Client: What chemical problem does this site on RuvC pose for a nanobody?

Consultant: RuvC, a Holliday junction endonuclease from Pseudomonadota, presents a largely helical surface where greasy and polar side chains lie close together. Covering one kind risks stripping water from the other. All structures and binding effects here come from computation, not measurement.

Client: Here are the sequences, each numbered sequentially rather than by an antibody scheme.

Target: MAAPIRILGLDPGLRKTGWGIILSEGSKLGFVACGCVESDEKRTLAERLRQLHDGLAGVIAAWTPDEAAVEETFVNRDPQSALKLGQARGIALVVPALAGLSVAEYAANLVKKTVVGVGHADKKQVQMMIRVLLPKAETTSADAADALAVAICHAQHRGMRNLAVQMRAGGSPV

Starting nanobody: QVQLVETGGGLVQPGGSLRLSCTASGFDISLYAMTWYRQAPGKQRELVAVISSDGSRTNYTDSVRGRFTISRDNTKNMVYLQMNSLKPEDTAVYYCNVGLSKSWGQGTQVTVSS

Structure prediction before any mutation:
């Protein structure tokens, strides 16, 4: 019987960073919580990054995840926007690391392939799957749904590694 | 070993019906959401329908909503796709899989043609 773990998924953004927490126990997935951490556009960059840091630290303190996963999201047409997203992503990586959590990173197409089964899935299909996989999360915003998808992707990659080890050691599920 | 075997495909006229079956072995499907996908010639595989582990929640891609029904029988370790009002656009190889899947079966060919 696999011990349950809580996985924090993060969808970075300077204005809004989505977060979602799931419970993973073997093949079973459960919804714990989700939301967004925001920064104030009227503040300096340093102040906005502190707001993201403090908000994410608060989420970790309140919900005590065991592992963290962050999506790599670059949708940019200019270098300034890419830099600002990278800075927000840096906060999303460092805050769980400072809390002692392992932090995994996943490309957007891998998250979609894991959750929907195809890498070219659109946001509507991701939300379709979230509503079926995590029924208690049915009122989730789009940012929070993306973060939950990252958490599910992480849960699956842990499960695949563990299954491969079990099969080599004669640990067939039958 | 984990196996998923799709059956029930065939040749059918437009407006007809088919019922696809997915037989799972090597694991207990009652622990997993199950999905149906399809792949038409020259196209990428696409999601068709999904059903939660206990069967209480389903969802469908827009092109099949109202015409297809996914169901499951956990006591038989089986998943089904009832396809009604079939159209030539539904012609594809159909696959079932575990939600959050890692491997694919052979699929079952559905051909809708007059």

What does N59D in CDR2 do?

Consultant: It is predicted to bind far better and becomes the best design so far. The starting nanobody has no reliable modelled placement, whereas D59 rests against the target's M128 and forms a salt bridge with its R131. Aspartate is close to asparagine in shape, so the added charge probably anchors the loop.

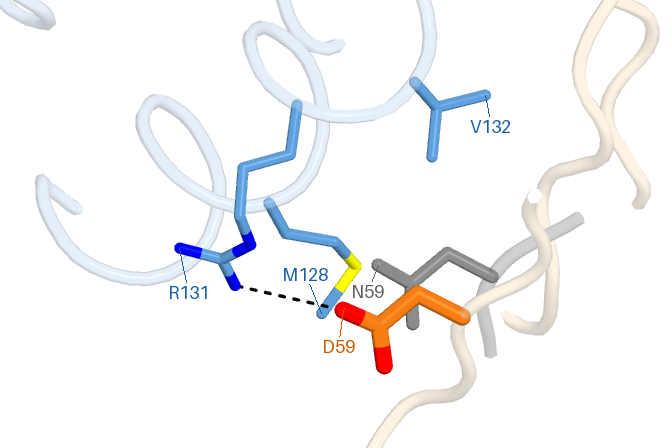
N59D beside target M128, R131 and V132, with the old side chain gray, the new one orange and target residues blue. The close-ups each come from a single predicted structure, whose polar contacts are dashed; the text follows the consensus of the predictions, so the two can differ.

Client: What about adding A33L/S52A, in CDR1 and CDR2?

Consultant: The calculation disfavors the pair, so it is dropped. A33 only grazes target V132 and L133, while leucine presses against M129 and L133. Position 52 skims V132 either way, and the binder's R45 loses target V118. The extra bulk may shift the nanobody, but the two effects cannot be separated.

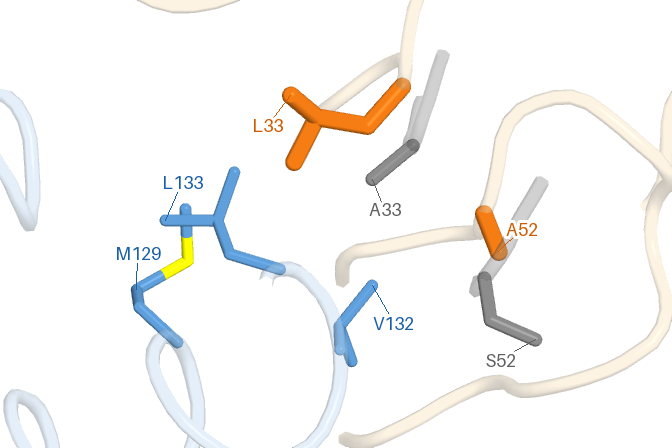
A33L/S52A with target M129, V132 and L133.

Client: And Y32N/L100N, in CDR1 and CDR3?

Consultant: This design is predicted to bind far worse and is set aside. Y32 lies against target S27, and L100 against V115, L133 and Q156; with both replaced, no dependable pose emerges. Losing nonpolar surface is a plausible cause, though neither change can be blamed individually.

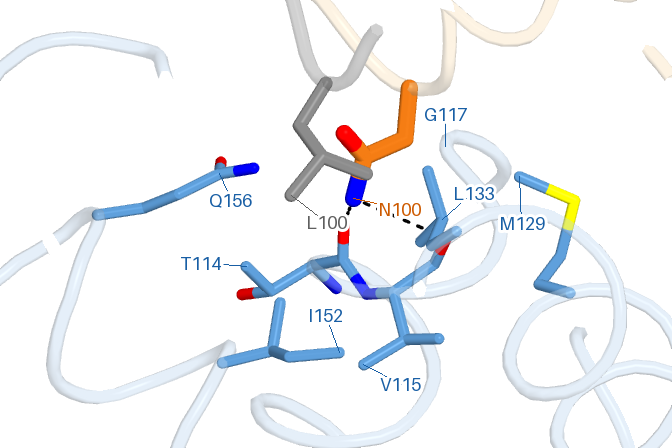
L100N among target V115, L133, I152 and Q156.

Client: How does R57V in CDR2 fare?

Consultant: It is strongly favored and joins N59D in the best design so far. Arginine touches target P135 and hydrogen-bonds to its backbone. Valine instead sits against R131 and V132, while the binder's A33 and S52 settle onto V132 and L47 onto Q125. A compact hydrophobe probably allows closer seating and removes a positive charge near R131.

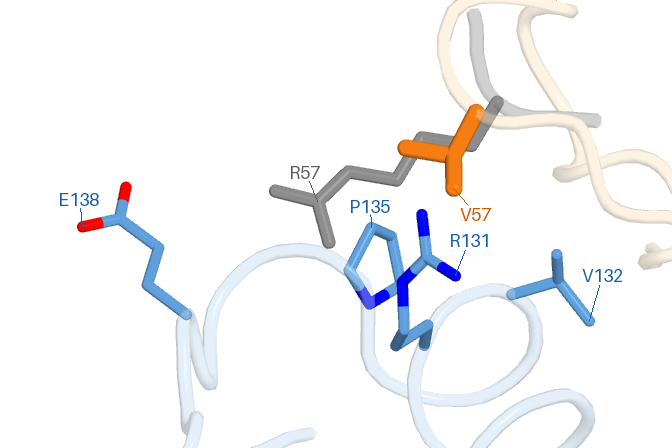
R57V with target R131, V132 and P135.

Client: What happens with L100Q?

Consultant: Predicted binding is much worse, so leucine stays. Its packing against target V115, L133 and Q156 gives way to a backbone hydrogen bond with Q156. The binder's Y32, A33 and T35 also lose contacts. A polar amide seems poorly suited to this mostly greasy recess.

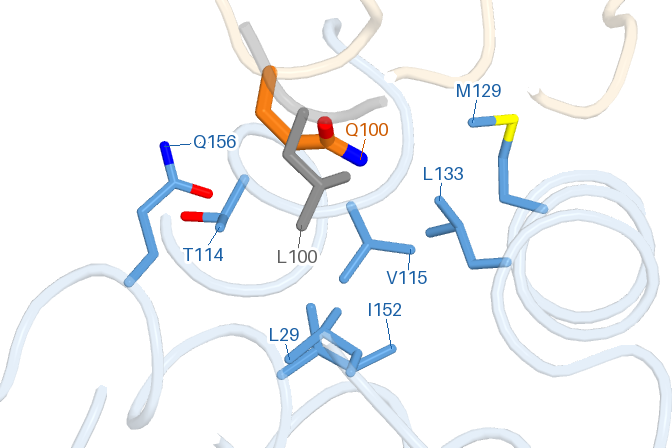
L100Q with target V115, L133, I152 and Q156.

Client: And V57N?

Consultant: The calculation strongly disfavors it, and valine remains. Asparagine gives up the packing on target R131 and V132, merely brushing V132 and P135, and the binder's A33 and L47 lose contacts too. Though similar in size, it likely pays to shed water without finding a hydrogen-bond partner.

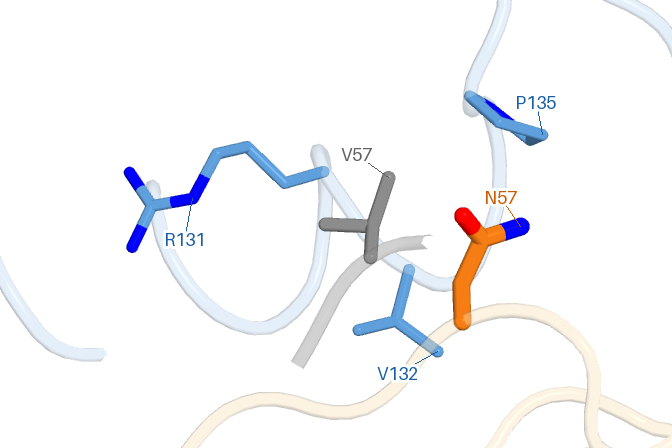
V57N near target R131, V132 and P135.

Client: What of S30E/A33V, both in CDR1?

Consultant: Together they are predicted to bind worse, and neither is kept. Position 30 has no stable contact before or after, and valine meets the same target V132 and L133 as alanine. The binder's Y32, Y37 and L47 lose contacts with S27, V118 and Q125, respectively. Crowding at 33 is possible but not isolated.

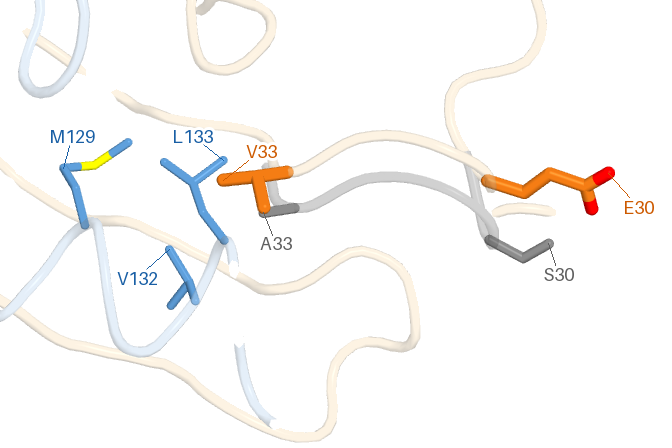
S30E/A33V, with target M129, V132 and L133 drawn.

Client: How about V57I?

Consultant: Predicted binding is essentially unchanged, so the best design so far keeps valine. Isoleucine preserves the packing on target R131 and V132 and also reaches P135. Both side chains are branched and nonpolar, and the extra carbon apparently adds little.

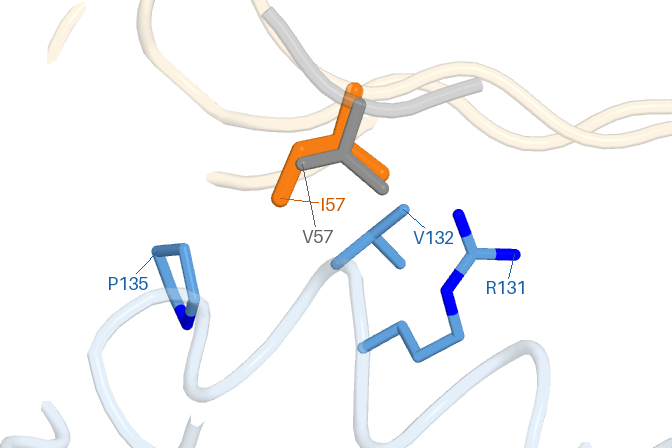
V57I against target R131, V132 and P135.

Client: What does L100S do?

Consultant: It is heavily disfavored and is not adopted. Serine touches target T114 and Q156, hydrogen-bonding to Q156 and, backbone to backbone, with T114. However, leucine's contacts with V115 and L133 vanish, as do some made by the binder's Y32, A33 and L47. The new bonds apparently cannot replace that hydrophobic fit.

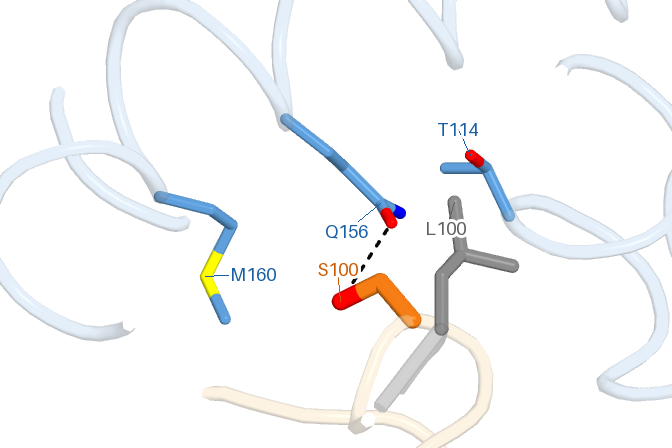
L100S with target T114, Q156 and M160, the old binder overlaid on the new pose.

Client: And S52L in CDR2?

Consultant: It is predicted to bind far worse, so serine stays. S52 fits against target V132, while the leucine design has no trustworthy pose. Although that neighbor is hydrophobic, there may be too little room for a larger side chain.

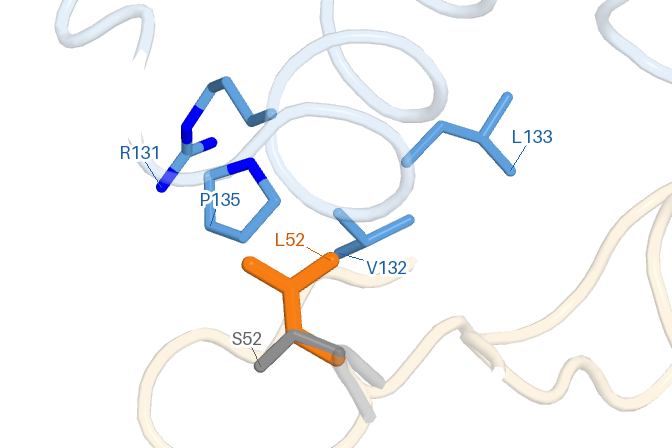
S52L overlaid on the earlier design's pose, near target R131, V132 and L133.

Client: What about V57Q?

Consultant: Glutamine is strongly disfavored, and valine is retained. Packing on target R131 and V132 dwindles to glancing contact with them and P135, and the binder's L47 loses V116 and M129. As with asparagine, an amide seems a poor substitute for a branched hydrocarbon.

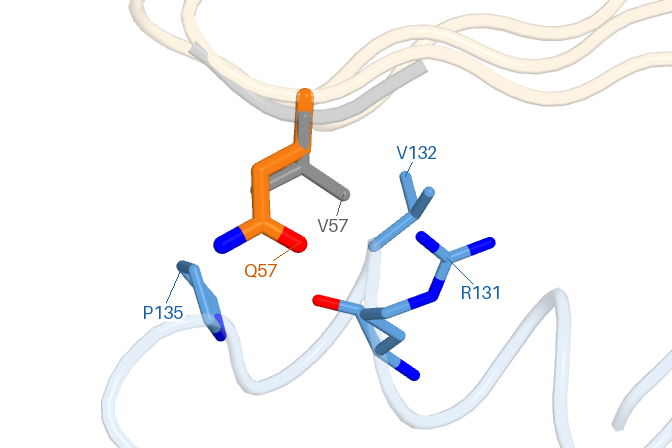
V57Q near target R131, V132 and P135.

Client: How does I51L in CDR2 come out?

Consultant: It is predicted to bind worse and is left out. Either isomer makes only marginal contact with target V132. The binder's V50 gains M128, while L47 loses Q125 and M128. Direct contacts explain little, so the effect may run through the loop's shape.

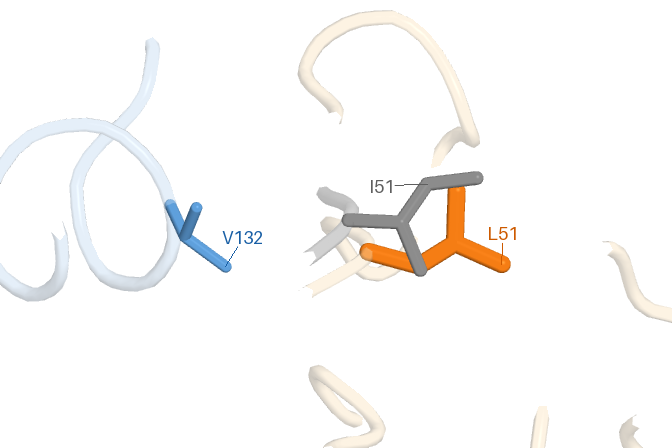
I51L with target V132.

Client: And L100M?

Consultant: The calculation disfavors it by a wide margin, so leucine stays. Methionine keeps target Q156, adds a backbone hydrogen bond to it, and trades V115 and L133 for L29 and I152. Hydrophobicity alone seems insufficient; leucine's branched shape probably matters.

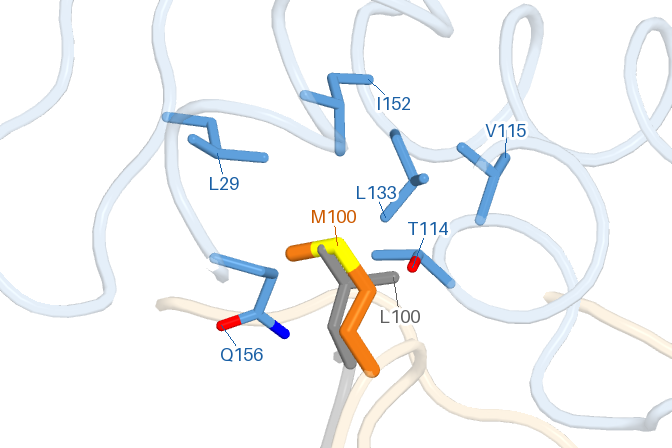
L100M among target L29, V115, L133, I152 and Q156.

Client: What happens with S52Y?

Consultant: Binding is predicted to be much worse, and the change is discarded. Serine's contact with target V132 gives way to a design with no reliable placement. Like leucine, the aromatic ring is probably too bulky here.

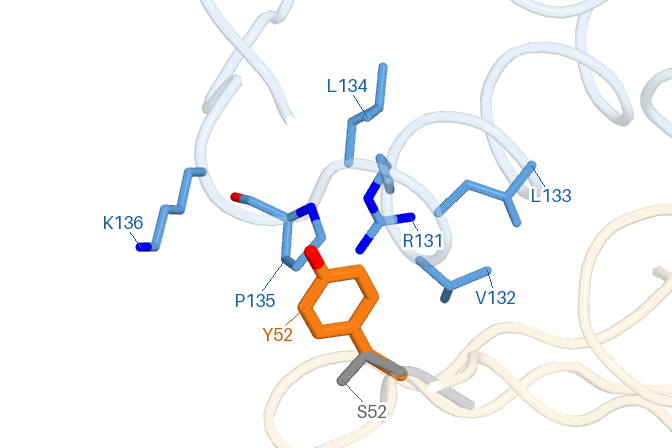
S52Y overlaid on the earlier design's pose, near target R131, V132 and P135.

Client: What about S30E/Y32K in CDR1?

Consultant: This pair is favored and enters the best design so far. Position 30 still has no lasting contact. Lysine keeps tyrosine's hydrogen bond to target S27 but not its packing there. The binder's R45 gains a backbone hydrogen bond with H120 and V50 gains M128, while Y37 loses G117. A small repositioning may help, but neither change earns the credit alone.

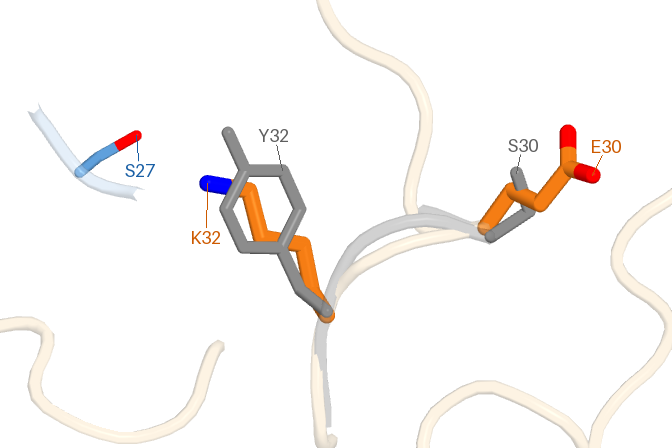
S30E/Y32K, with target S27 drawn.

Client: And V50L in CDR2?

Consultant: It is predicted to bind far worse, so valine remains. Both residues lie against target M128, M129 and V132, but the binder's L47 loses M129. The contacts hardly account for so large a drop; the longer side chain may crowd an already filled space.

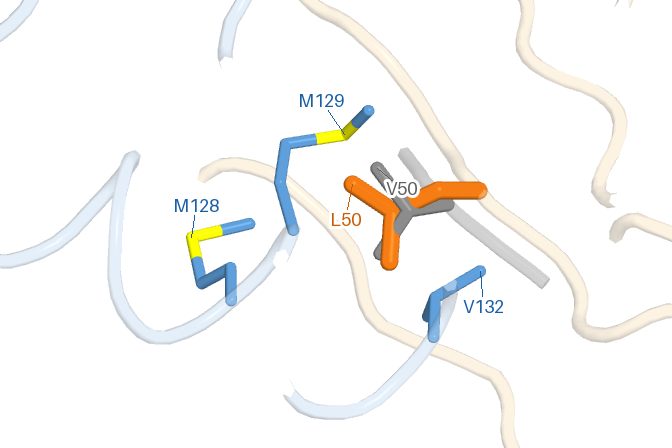
V50L against target M128, M129 and V132.

Client: How does I51W/D59T in CDR2 fare?

Consultant: The calculation strongly disfavors it, and it is not kept. I51 just brushes target V132, while D59 touches M128 and pairs with R131; afterward, no credible pose remains. Threonine cannot form that salt bridge and tryptophan may distort the loop, so either could be responsible.

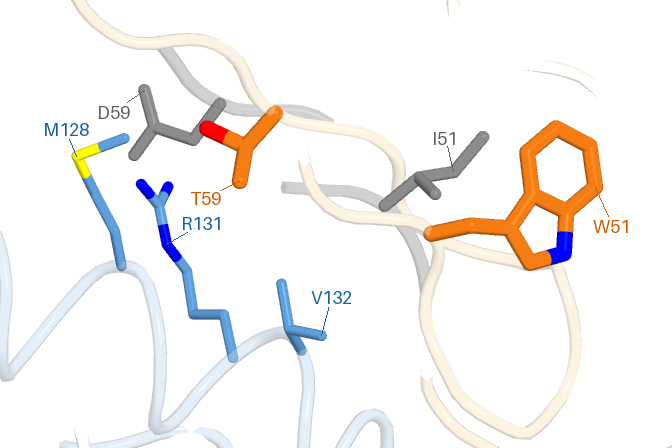
I51W/D59T with target M128, R131 and V132.

Client: Which design is best overall?

Consultant: The one carrying S30E/Y32K/R57V/N59D, which has a confidently modelled interface and is predicted to bind far better than the start.

Final nanobody: QVQLVETGGGLVQPGGSLRLSCTASGFDIELKAMTWYRQAPGKQRELVAVISSDGSVTDYTDSVRGRFTISRDNTKNMVYLQMNSLKPEDTAVYYCNVGLSKSWGQGTQVTVSS

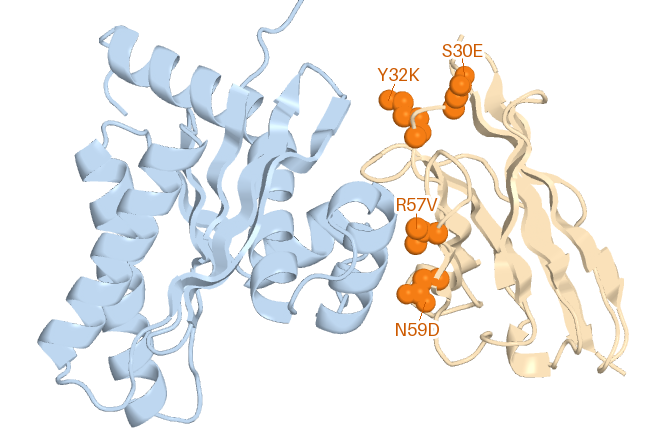
The final complex, with the target pale blue, the binder pale orange and side chains that differ from the start as orange spheres.

Client: So what does this target want from a binder?

Consultant: The predictions favor close-fitting hydrophobic cover of target M128, M129 and V132, with charge partners alongside. On the binder, that means aspartate at 59 facing R131, valine or isoleucine at 57, valine at 50, and small residues at 52 and probably 33. Leucine at 100 suits the recess formed by target V115, L133, I152 and Q156. K32, favored together with E30, hydrogen-bonds to target S27.

Framework residues, never varied here, complete the modelled interface: L47 lies on target V116, Q125, M128 and M129, Y37 meets V116 and V118, Q44 and R45 bond to H120, and D62 pairs with K124.

The calculations argue against extra bulk at 50 or 52, leucine at 51, arginine or amides at 57, and polar residues or methionine at 100, even where these bring new hydrogen bonds.